# Fitting an antibody to aspartate 1-decarboxylase

Let us begin with an arginine. It sat in a loop of our target, bacterial aspartate 1-decarboxylase, right beside an aspartate, so that our antibody Fv faced opposite charges on neighbouring residues. All structures and binding effects here were predicted by computation, and experiments might show something different.

The target: MLRQFLMAKIHGGTVTRCDLNYEGSCGLGEELLQASGIRPLEKVLVLNVSTGNRLETYAIRSATRGEIALNGAAARYASPGDKVIIIAFAILSDSEIATHRARILILNDRNQIKSAKLQRVSAR

The starting Fv: VH: EVQLVESGGGLVQPGGSLRLSCAASGFTYNNNYAHWVRQAPGKGLEWVASINMSKGSTSYADSVKGRFTISADTSKNTAYLQMNSLRAEDTAVYYCARDPDTPRAYTPSGLYFPYWGQGTLVTVSS VL: DIQMTQSPSSLSASVGDRVTITCRASQSISKALAWYQQKPGKAPKLLIYSASTLQSGVPSRFSGSRSGTDFTLTISSLQPEDFATYYCQQDYIEKYTFGQGTKVEIK

Structure prediction before any mutation:
């Protein structure tokens, strides 16, 4: 049986740029990709805390440290300054659940990491 | 030109209180954080607390949580450090520092310190 | 918390020497490292940020580099004004940890 579990959560992010004229994506600074474990082209869910909107898109690498950019159609769902939560999910077999650790990042107002922790799936 | 001026240091008994001030001038946007960094005599630098000057969010070192409160008055471009329940190990020169100023609070930037004040000495002694 | 370990804790050098100072992070911090110079009785002065970017007004004899979790400050030709204590600082995670310092003294 395969089940979806949280892989990575970036909480408290601030949208830094919206570019309607770029191909749809969520641009993330290299430090955010590294700390979250999210890889370029990986599917992400973006929850806009400021507006209540949500969207699915994919991550790309941004050369700009601390960037969270929403591009293309995704740019319709946010304005610079909006607060977002970025989530990636893993699909796990039963044998993978016990060793799985979700990466949870909380960001400050400059998109720097305020805390980073690993969270295990609780036993039944 | 950016200038940071600390004041409020002095001699205080253990368990006492002091309030430090850091008056800033020369920032265009004032969208950065204010930071307090201390240095005990003959020792290295220790970050103490930070406040976002535009949004007011705060963070503290574990060694001062519950005893120190950082605050800001943006109209005066001044940050404050209220230090309560002072201990001998709080004896240090207290520097205020600022990270890079940006046109918008959401402009990405690191939290390193190009701007420092001259420091103010706090001595906690019986 | 991220520990920053500097080595050596002190060194003696002559004017004109090439000097290297190392700072090791206890975990990956990407390029999120700054270097400061501090002279006695003075506030620290920023030299380098983002591991290798020279702050405006800092002489080009200062340079920074990174290999994994090891960061190096290099002074290519030591000058009389460079005798000071040097600190690294990480800005990857809040609780902006400093190294313990490296004192550079006249030989």
């Amino acid at each position: 049986m395969l089940r979806q579990f949280l892989m990575a959560k970036i909480h408290g992010g601030t949208v830094t740029r919206c570019d309607l004229n770029y191909e749809g994506s969520c641009g993330l600074g290299e430090e955010l990709l590294q700390a979250s474990g999210i890889r370029p082209l990986e599917k992400v869910l973006v929850l806009n805390v400021s507006t209540g909107n949500r969207l699915e898109t994919y991550a790309i690498r941004s050369a700009t440290r601390g960037e969270i950019a929403l591009n293309g159609a995704a740019a319709r769902y946010a304005s610079p300054g909006d607060k977002v939560i970025i989530i990636a999910f893993a699909i796990l077999s039963d044998s993978e659940i016990a060793t799985h650790r979700a990466r949870i990042l909380i960001l400050n107002d400059r998109n720097q990491i305020k805390s980073a922790k690993l969270q295990r799936v609780s036993a039944r | 030109e950016v200038q940071l001026v600390e004041s409020g240091g002095g001699l205080v008994q253990p368990g006492g209180s002091l309030r430090l001030s850091c008056a800033a001038s020369g920032f265009t946007y004032n969208n950065n954080y204010a930071h307090w960094v201390r240095q005990a005599p003959g020792k290295g630098l220790e970050w103490v607390a930070s406040i976002n000057m535009s949004k007011g969010s705060t963070s503290y070192a574990d060694s001062v949580k519950g005893r120190f409160t950082i605050s800001a008055d943006t109209s005066k471009n001044t940050a404050y450090l209220q230090m309560n329940s002072l201990r001998a190990e709080d004896t240090a020169v207290y520097y205020c520092a600022r990270d890079p100023d940006t046109p918008r609070a959401y402009t990405p930037s690191g939290l390193y310190f190009p701007y420092w004040g001259q420091g103010t000495l706090v001595t906690v002694s019986s | 918390d991220i520990q920053m370990t500097q080595s050596p804790s002190s060194l003696s050098a002559s004017v004109g020497d090439r000097v290297t100072i190392t700072c090791r992070a206890s975990q990956s911090i990407s390029k999120a490292l700054a270097w400061y110079q501090q002279k006695p009785g003075k506030a620290p002065k920023l030299l380098i940020y983002s591991a290798s970017t020279l702050q405006s007004g800092v002489p080009s004899r200062f340079s920074g580099s990174r290999s994994g979790t090891d960061f190096t400050l290099t002074i290519s030709s030591l000058q009389p004004e460079d005798f000071a204590t040097y600190y690294c600082q990480q800005d990857y995670i809040e609780k902006y940890t400093f190294g313990q310092g490296t004192k550079v003294e006249i030989k």

H: marks the binder's heavy chain and L: its light chain, while target residues carry no prefix. Numbering runs sequentially along each chain.

That arginine was R110, and it formed a salt bridge with H:D99. Its neighbour D109 made hydrogen bonds with H:Y33, H:N52 and H:S57. The light chain reached another loop arginine, R65, along with I113 and K114 on a strand and E31 and Q34 on a helix. Each candidate carried one replacement in the best design so far, which we will call the parent.

## 1. L:Y92R

In silico, L:Y92R sharply lowered affinity for the target. In the parent, this CDR-L3 tyrosine rested against E31 and I113. Arginine might seem a natural partner for E31, but the candidate could not be placed reliably on the target. Perhaps a flexible, charged side chain was a poor substitute for a ring beside the hydrophobic I113. The tyrosine stayed.

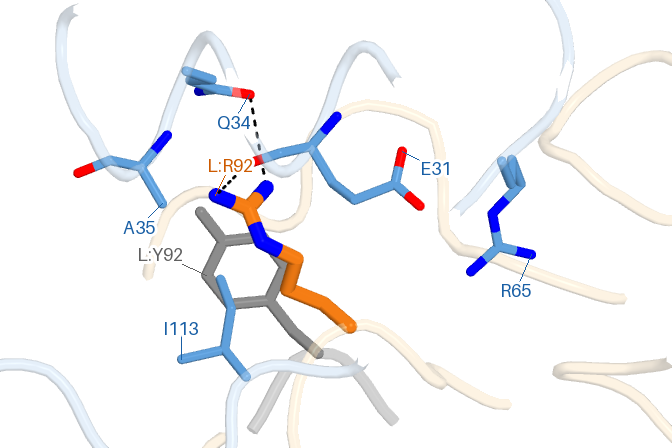
L:Y92R is shown with the old side chain in gray, the new one in orange, and target residues E31, Q34, A35, R65 and I113 in blue. These views use one predicted model apiece and draw its polar contacts as dashes; the description keeps to bonds found in a majority of the models.

## 2. H:N32R

Relative to the parent, H:N32R made the Fv a poorer predicted binder. The CDR-H1 asparagine had only grazed R110, whereas the arginine lay against it. H:K55 gained a salt bridge with D109, but hydrogen bonds vanished from H:N31 to R110, H:S57 to D109 and H:T58 to K114. Bringing positive charges together may have unsettled this patch, and the candidate was dropped.

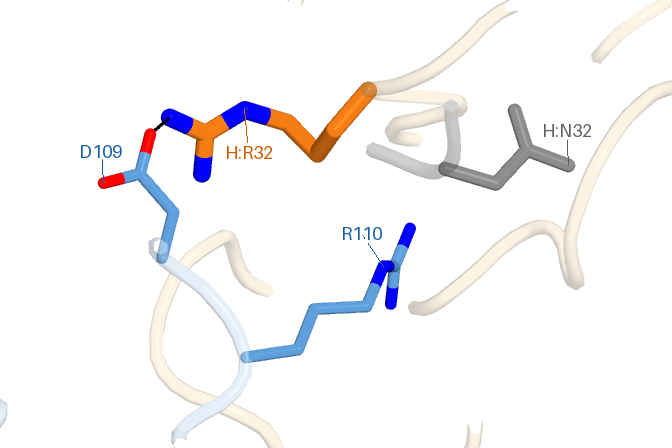
H:N32R is shown with target residues D109 and R110.

## 3. L:D91Q

The computed verdict on L:D91Q was reduced binding. This CDR-L3 aspartate had held R65 through a salt bridge and a backbone hydrogen bond. Glutamine kept neither, and its backbone bonded to Q112 instead. Surrounding contacts shifted, with L:S50 and H:L111 now reaching R65, but they apparently could not make up for the missing charge. The parent stood.

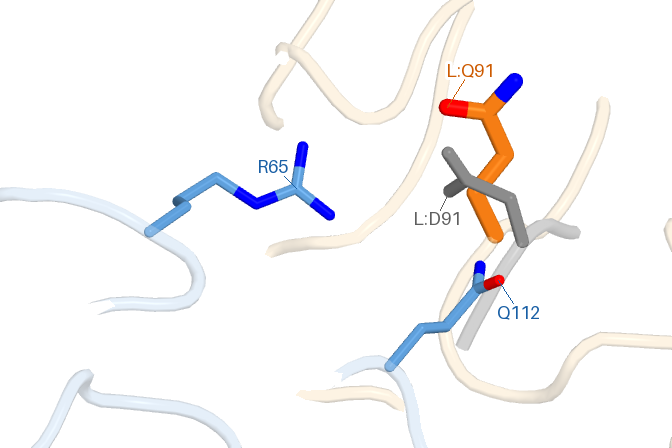
L:D91Q is drawn with target residues R65 and Q112.

## 4. H:D99E

The binder was altered by H:D99E, and its modelled grip tightened. Both acids formed a salt bridge from CDR-H3 to R110, but glutamate is a methylene longer, which may have given the pair a more comfortable geometry. Nearby, H:L111 settled against R110, and H:Y33 moved its hydrogen bond from the backbone of D109 to the side chain. Although H:N31 and H:T58 lost their backbone hydrogen bonds to the target, this candidate became the parent.

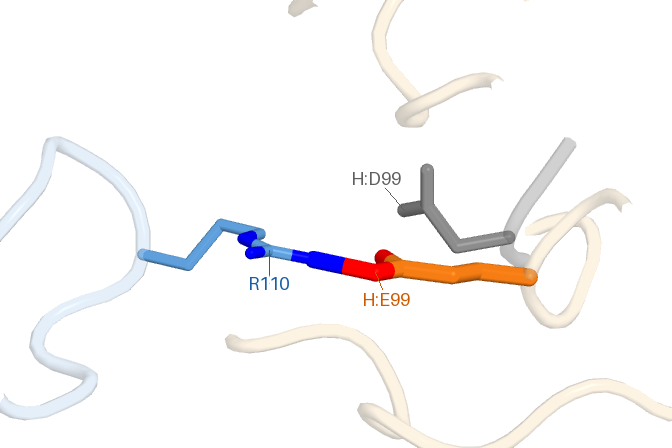
H:D99E is shown with target residue R110.

## 5. L:I93T

In silico, L:I93T raised affinity. The CDR-L3 isoleucine had leaned on I113. Threonine kept that contact and added a hydrogen bond from its backbone to Q112, while neighbouring L:E94 gained a salt bridge with K114. A smaller side chain, still beta-branched, may have let the loop sit better along the target strand. The replacement was carried forward with H:D99E.

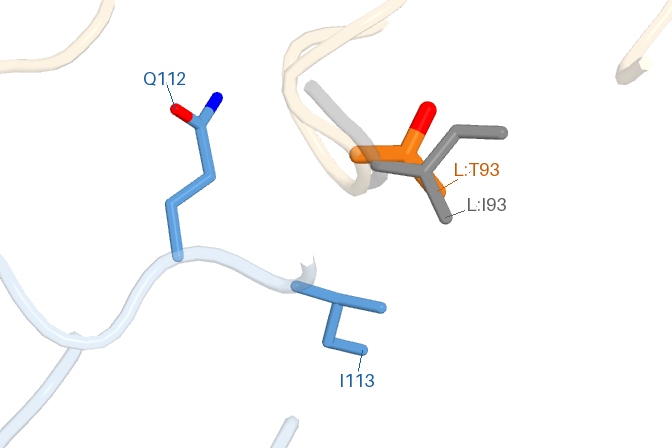
L:I93T appears with target residues Q112 and I113.

## 6. L:D91Q

Relative to this newer parent, L:D91Q made the Fv a far poorer predicted binder. This time the backbone hydrogen bonds to R65 and Q112 survived. The salt bridge with R65 disappeared, however, as did the one between L:E94 and K114. Backbone contacts alone seemed insufficient here, and the aspartate was retained.

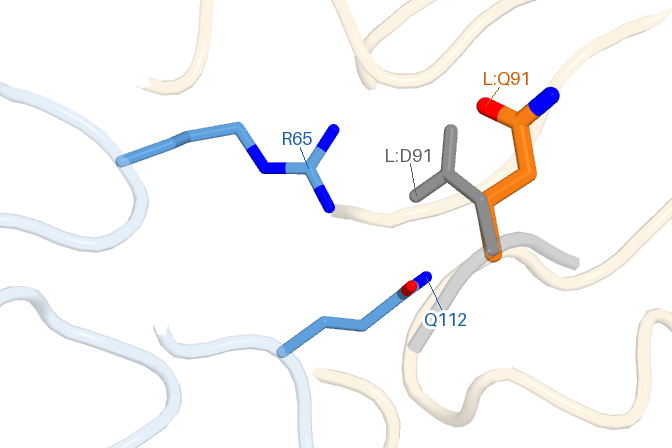
L:D91Q is shown with target residues R65 and Q112.

## 7. H:Y33L

The predicted verdict on H:Y33L was greatly reduced binding. From CDR-H1, the tyrosine had hydrogen-bonded to D109 while lying against R110. Leucine still touched R110 but had no hydroxyl to offer D109, and the salt bridge from L:E94 to K114 was lost too. Hydrophobic bulk alone apparently did not satisfy this charged loop, and the parent was kept.

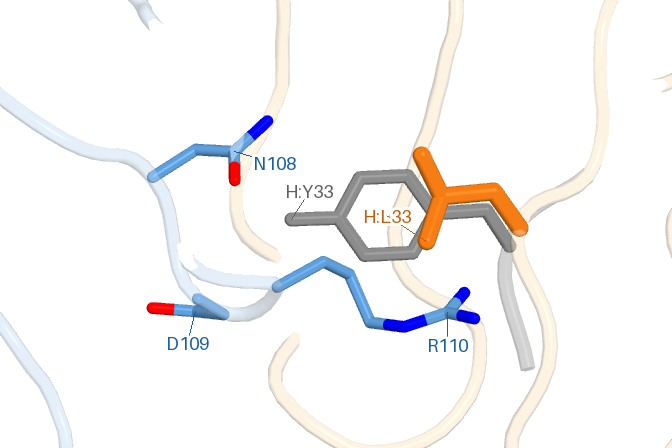
H:Y33L is drawn with target residues N108, D109 and R110.

## 8. L:D91S

With L:D91S, the binder's computed grip loosened severely. No dependable bound structure emerged, so there were no new contacts to inspect. Serine is short and neutral, and could not have reproduced the aspartate's salt bridge with R65. Together with the glutamine results, this suggested that the position needed its negative charge. The aspartate stayed.

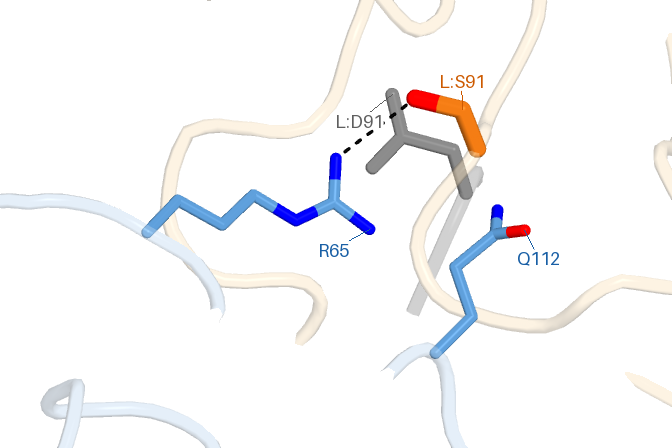
L:D91S appears with target residues R65 and Q112.

## 9. L:Y96W

In silico, L:Y96W lowered affinity by a wide margin. In the parent, this CDR-L3 tyrosine hydrogen-bonded to both R110 and Q112. With tryptophan, the position of the Fv on the target became uncertain. The larger ring may not have fitted, or the hydroxyl may have been missed, and this candidate could not separate the two. It was set aside.

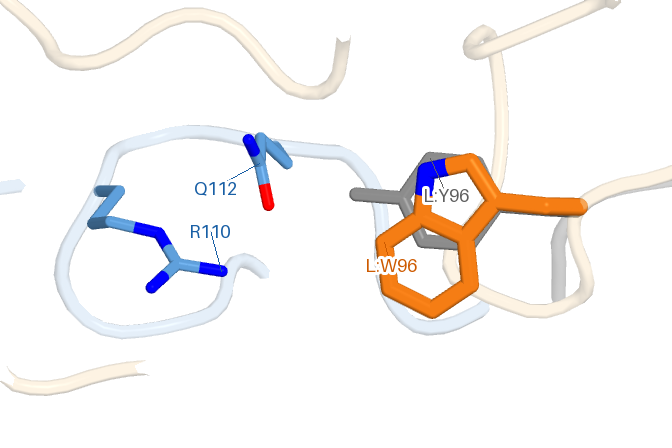
L:Y96W is shown with target residues R110 and Q112.

## 10. H:P108K

Compared with the parent, H:P108K gave a poorer binder in the model. By now the CDR-H3 proline only brushed R65. Lysine lay against T64, and L:Y92 picked up contacts with A35, gains that did not explain the decline. Losing the rigidity of proline, or adding positive charge near R65, might have been responsible. The proline remained.

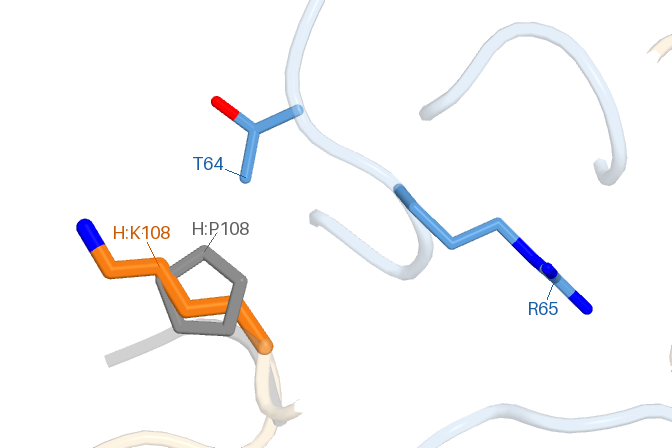
H:P108K is drawn with target residues T64 and R65.

## 11. L:Y96V

The computed verdict on L:Y96V was much weaker binding. Where tyrosine had bonded to R110 and Q112, valine made no lasting contact with the target. The losses spread, separating H:L111 from R65 and breaking both the L:T93 hydrogen bond to Q112 and the L:E94 salt bridge with K114. Since a larger and a smaller residue had both fared badly, the reach and hydroxyl of tyrosine probably mattered together. The parent was unchanged.

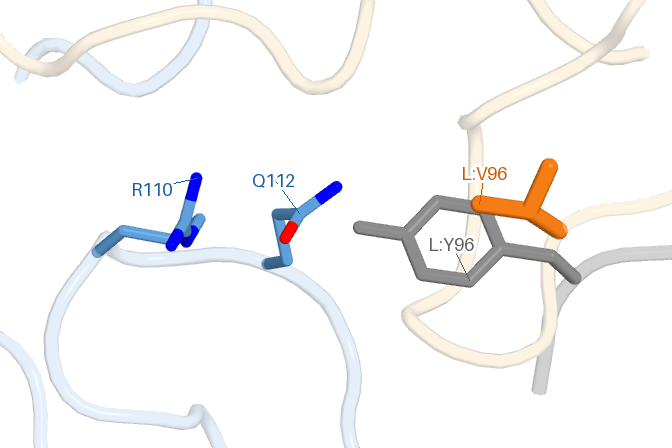
L:Y96V appears with target residues R110 and Q112.

## 12. H:L111Y

The binder was altered by H:L111Y, and its predicted hold became firmer. The CDR-H3 leucine had nestled against R65, R110 and Q112. Tyrosine preserved that packing and added hydrogen bonds to the backbone of R110 and Q112. It likely suited this spot because a ring can lie against long polar side chains while its hydroxyl reaches the main chain. This candidate became the parent.

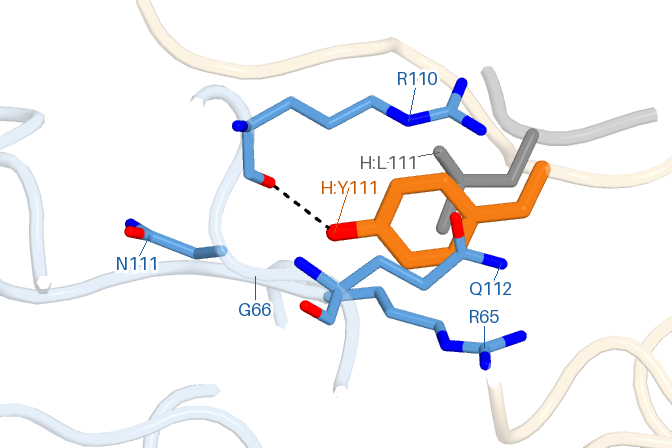
H:L111Y is shown with target residues R65, G66, R110, N111 and Q112.

## 13. H:T58Y

In silico, H:T58Y left affinity about where it was. This CDR-H2 threonine no longer had a stable contact with the target, and tyrosine found none either, so the extra bulk presumably had nothing to engage. Elsewhere, the hydrogen bond from L:S28 to Q34 disappeared at no evident cost. The replacement was not kept.

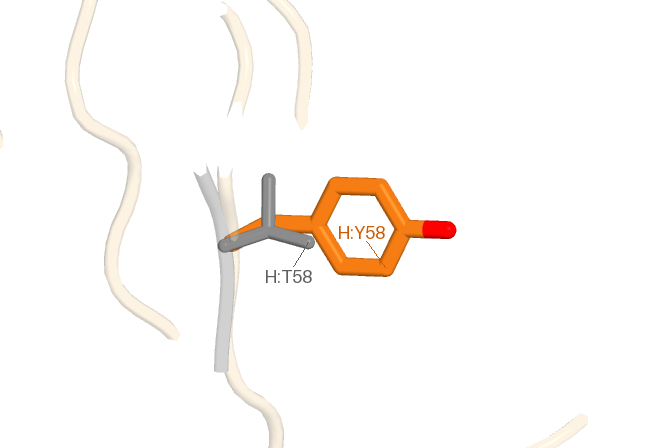
H:T58Y is shown with no target residue close enough to be drawn.

## 14. L:S28Q

Relative to the parent, L:S28Q made the Fv a roughly equivalent predicted binder. The CDR-L1 serine had hydrogen-bonded to Q34, which glutamine only skimmed. As with the previous candidate, losing that bond changed little, suggesting that it contributed little. The serine stayed.

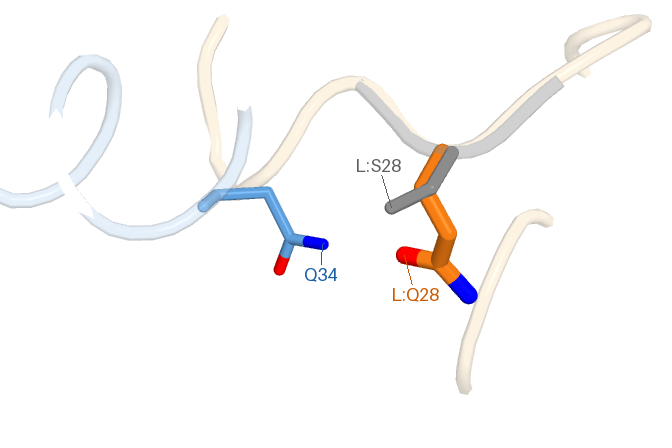
L:S28Q is drawn with target residue Q34.

## What this target wanted

The best design was candidate 12, which combined H:D99E, L:I93T and H:L111Y. It was predicted to bind far better than the starting Fv, and its interface was modelled with confidence.

Its sequence: VH: EVQLVESGGGLVQPGGSLRLSCAASGFTYNNNYAHWVRQAPGKGLEWVASINMSKGSTSYADSVKGRFTISADTSKNTAYLQMNSLRAEDTAVYYCAREPDTPRAYTPSGYYFPYWGQGTLVTVSS VL: DIQMTQSPSSLSASVGDRVTITCRASQSISKALAWYQQKPGKAPKLLIYSASTLQSGVPSRFSGSRSGTDFTLTISSLQPEDFATYYCQQDYTEKYTFGQGTKVEIK

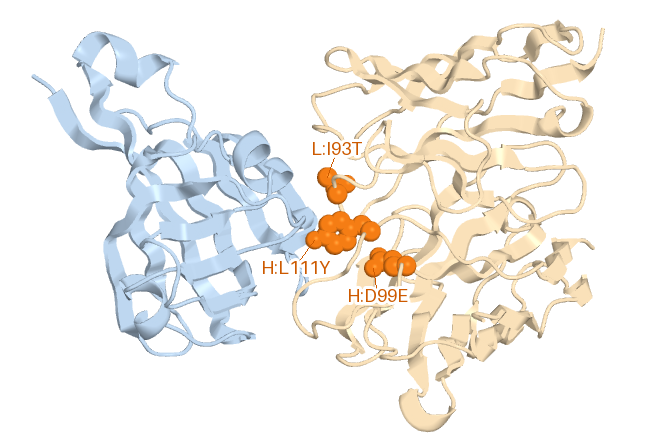
The whole final complex is shown with the target in pale blue, the binder in pale orange, and side chains that differ from the start as orange spheres.

So we return to our arginine. Around R110, the predictions favored a glutamate, H:E99, for the salt bridge, and tyrosines that also bonded to nearby residues: H:Y33 to D109, and H:Y111 and L:Y96 to Q112. Opposite R65, they favored the negative charge of L:D91. Along the target strand, they favored the ring of L:Y92 against E31 and I113, and the small, branched L:T93, with L:E94 beside it pairing with K114.

H:T58 and L:S28 each tolerated the replacement tried, without benefit. What the predictions argued against was neutralizing L:D91, exchanging the tyrosines at H:Y33, L:Y92 or L:Y96, and introducing positive charge at H:N32 or H:P108, close to the target's own arginines.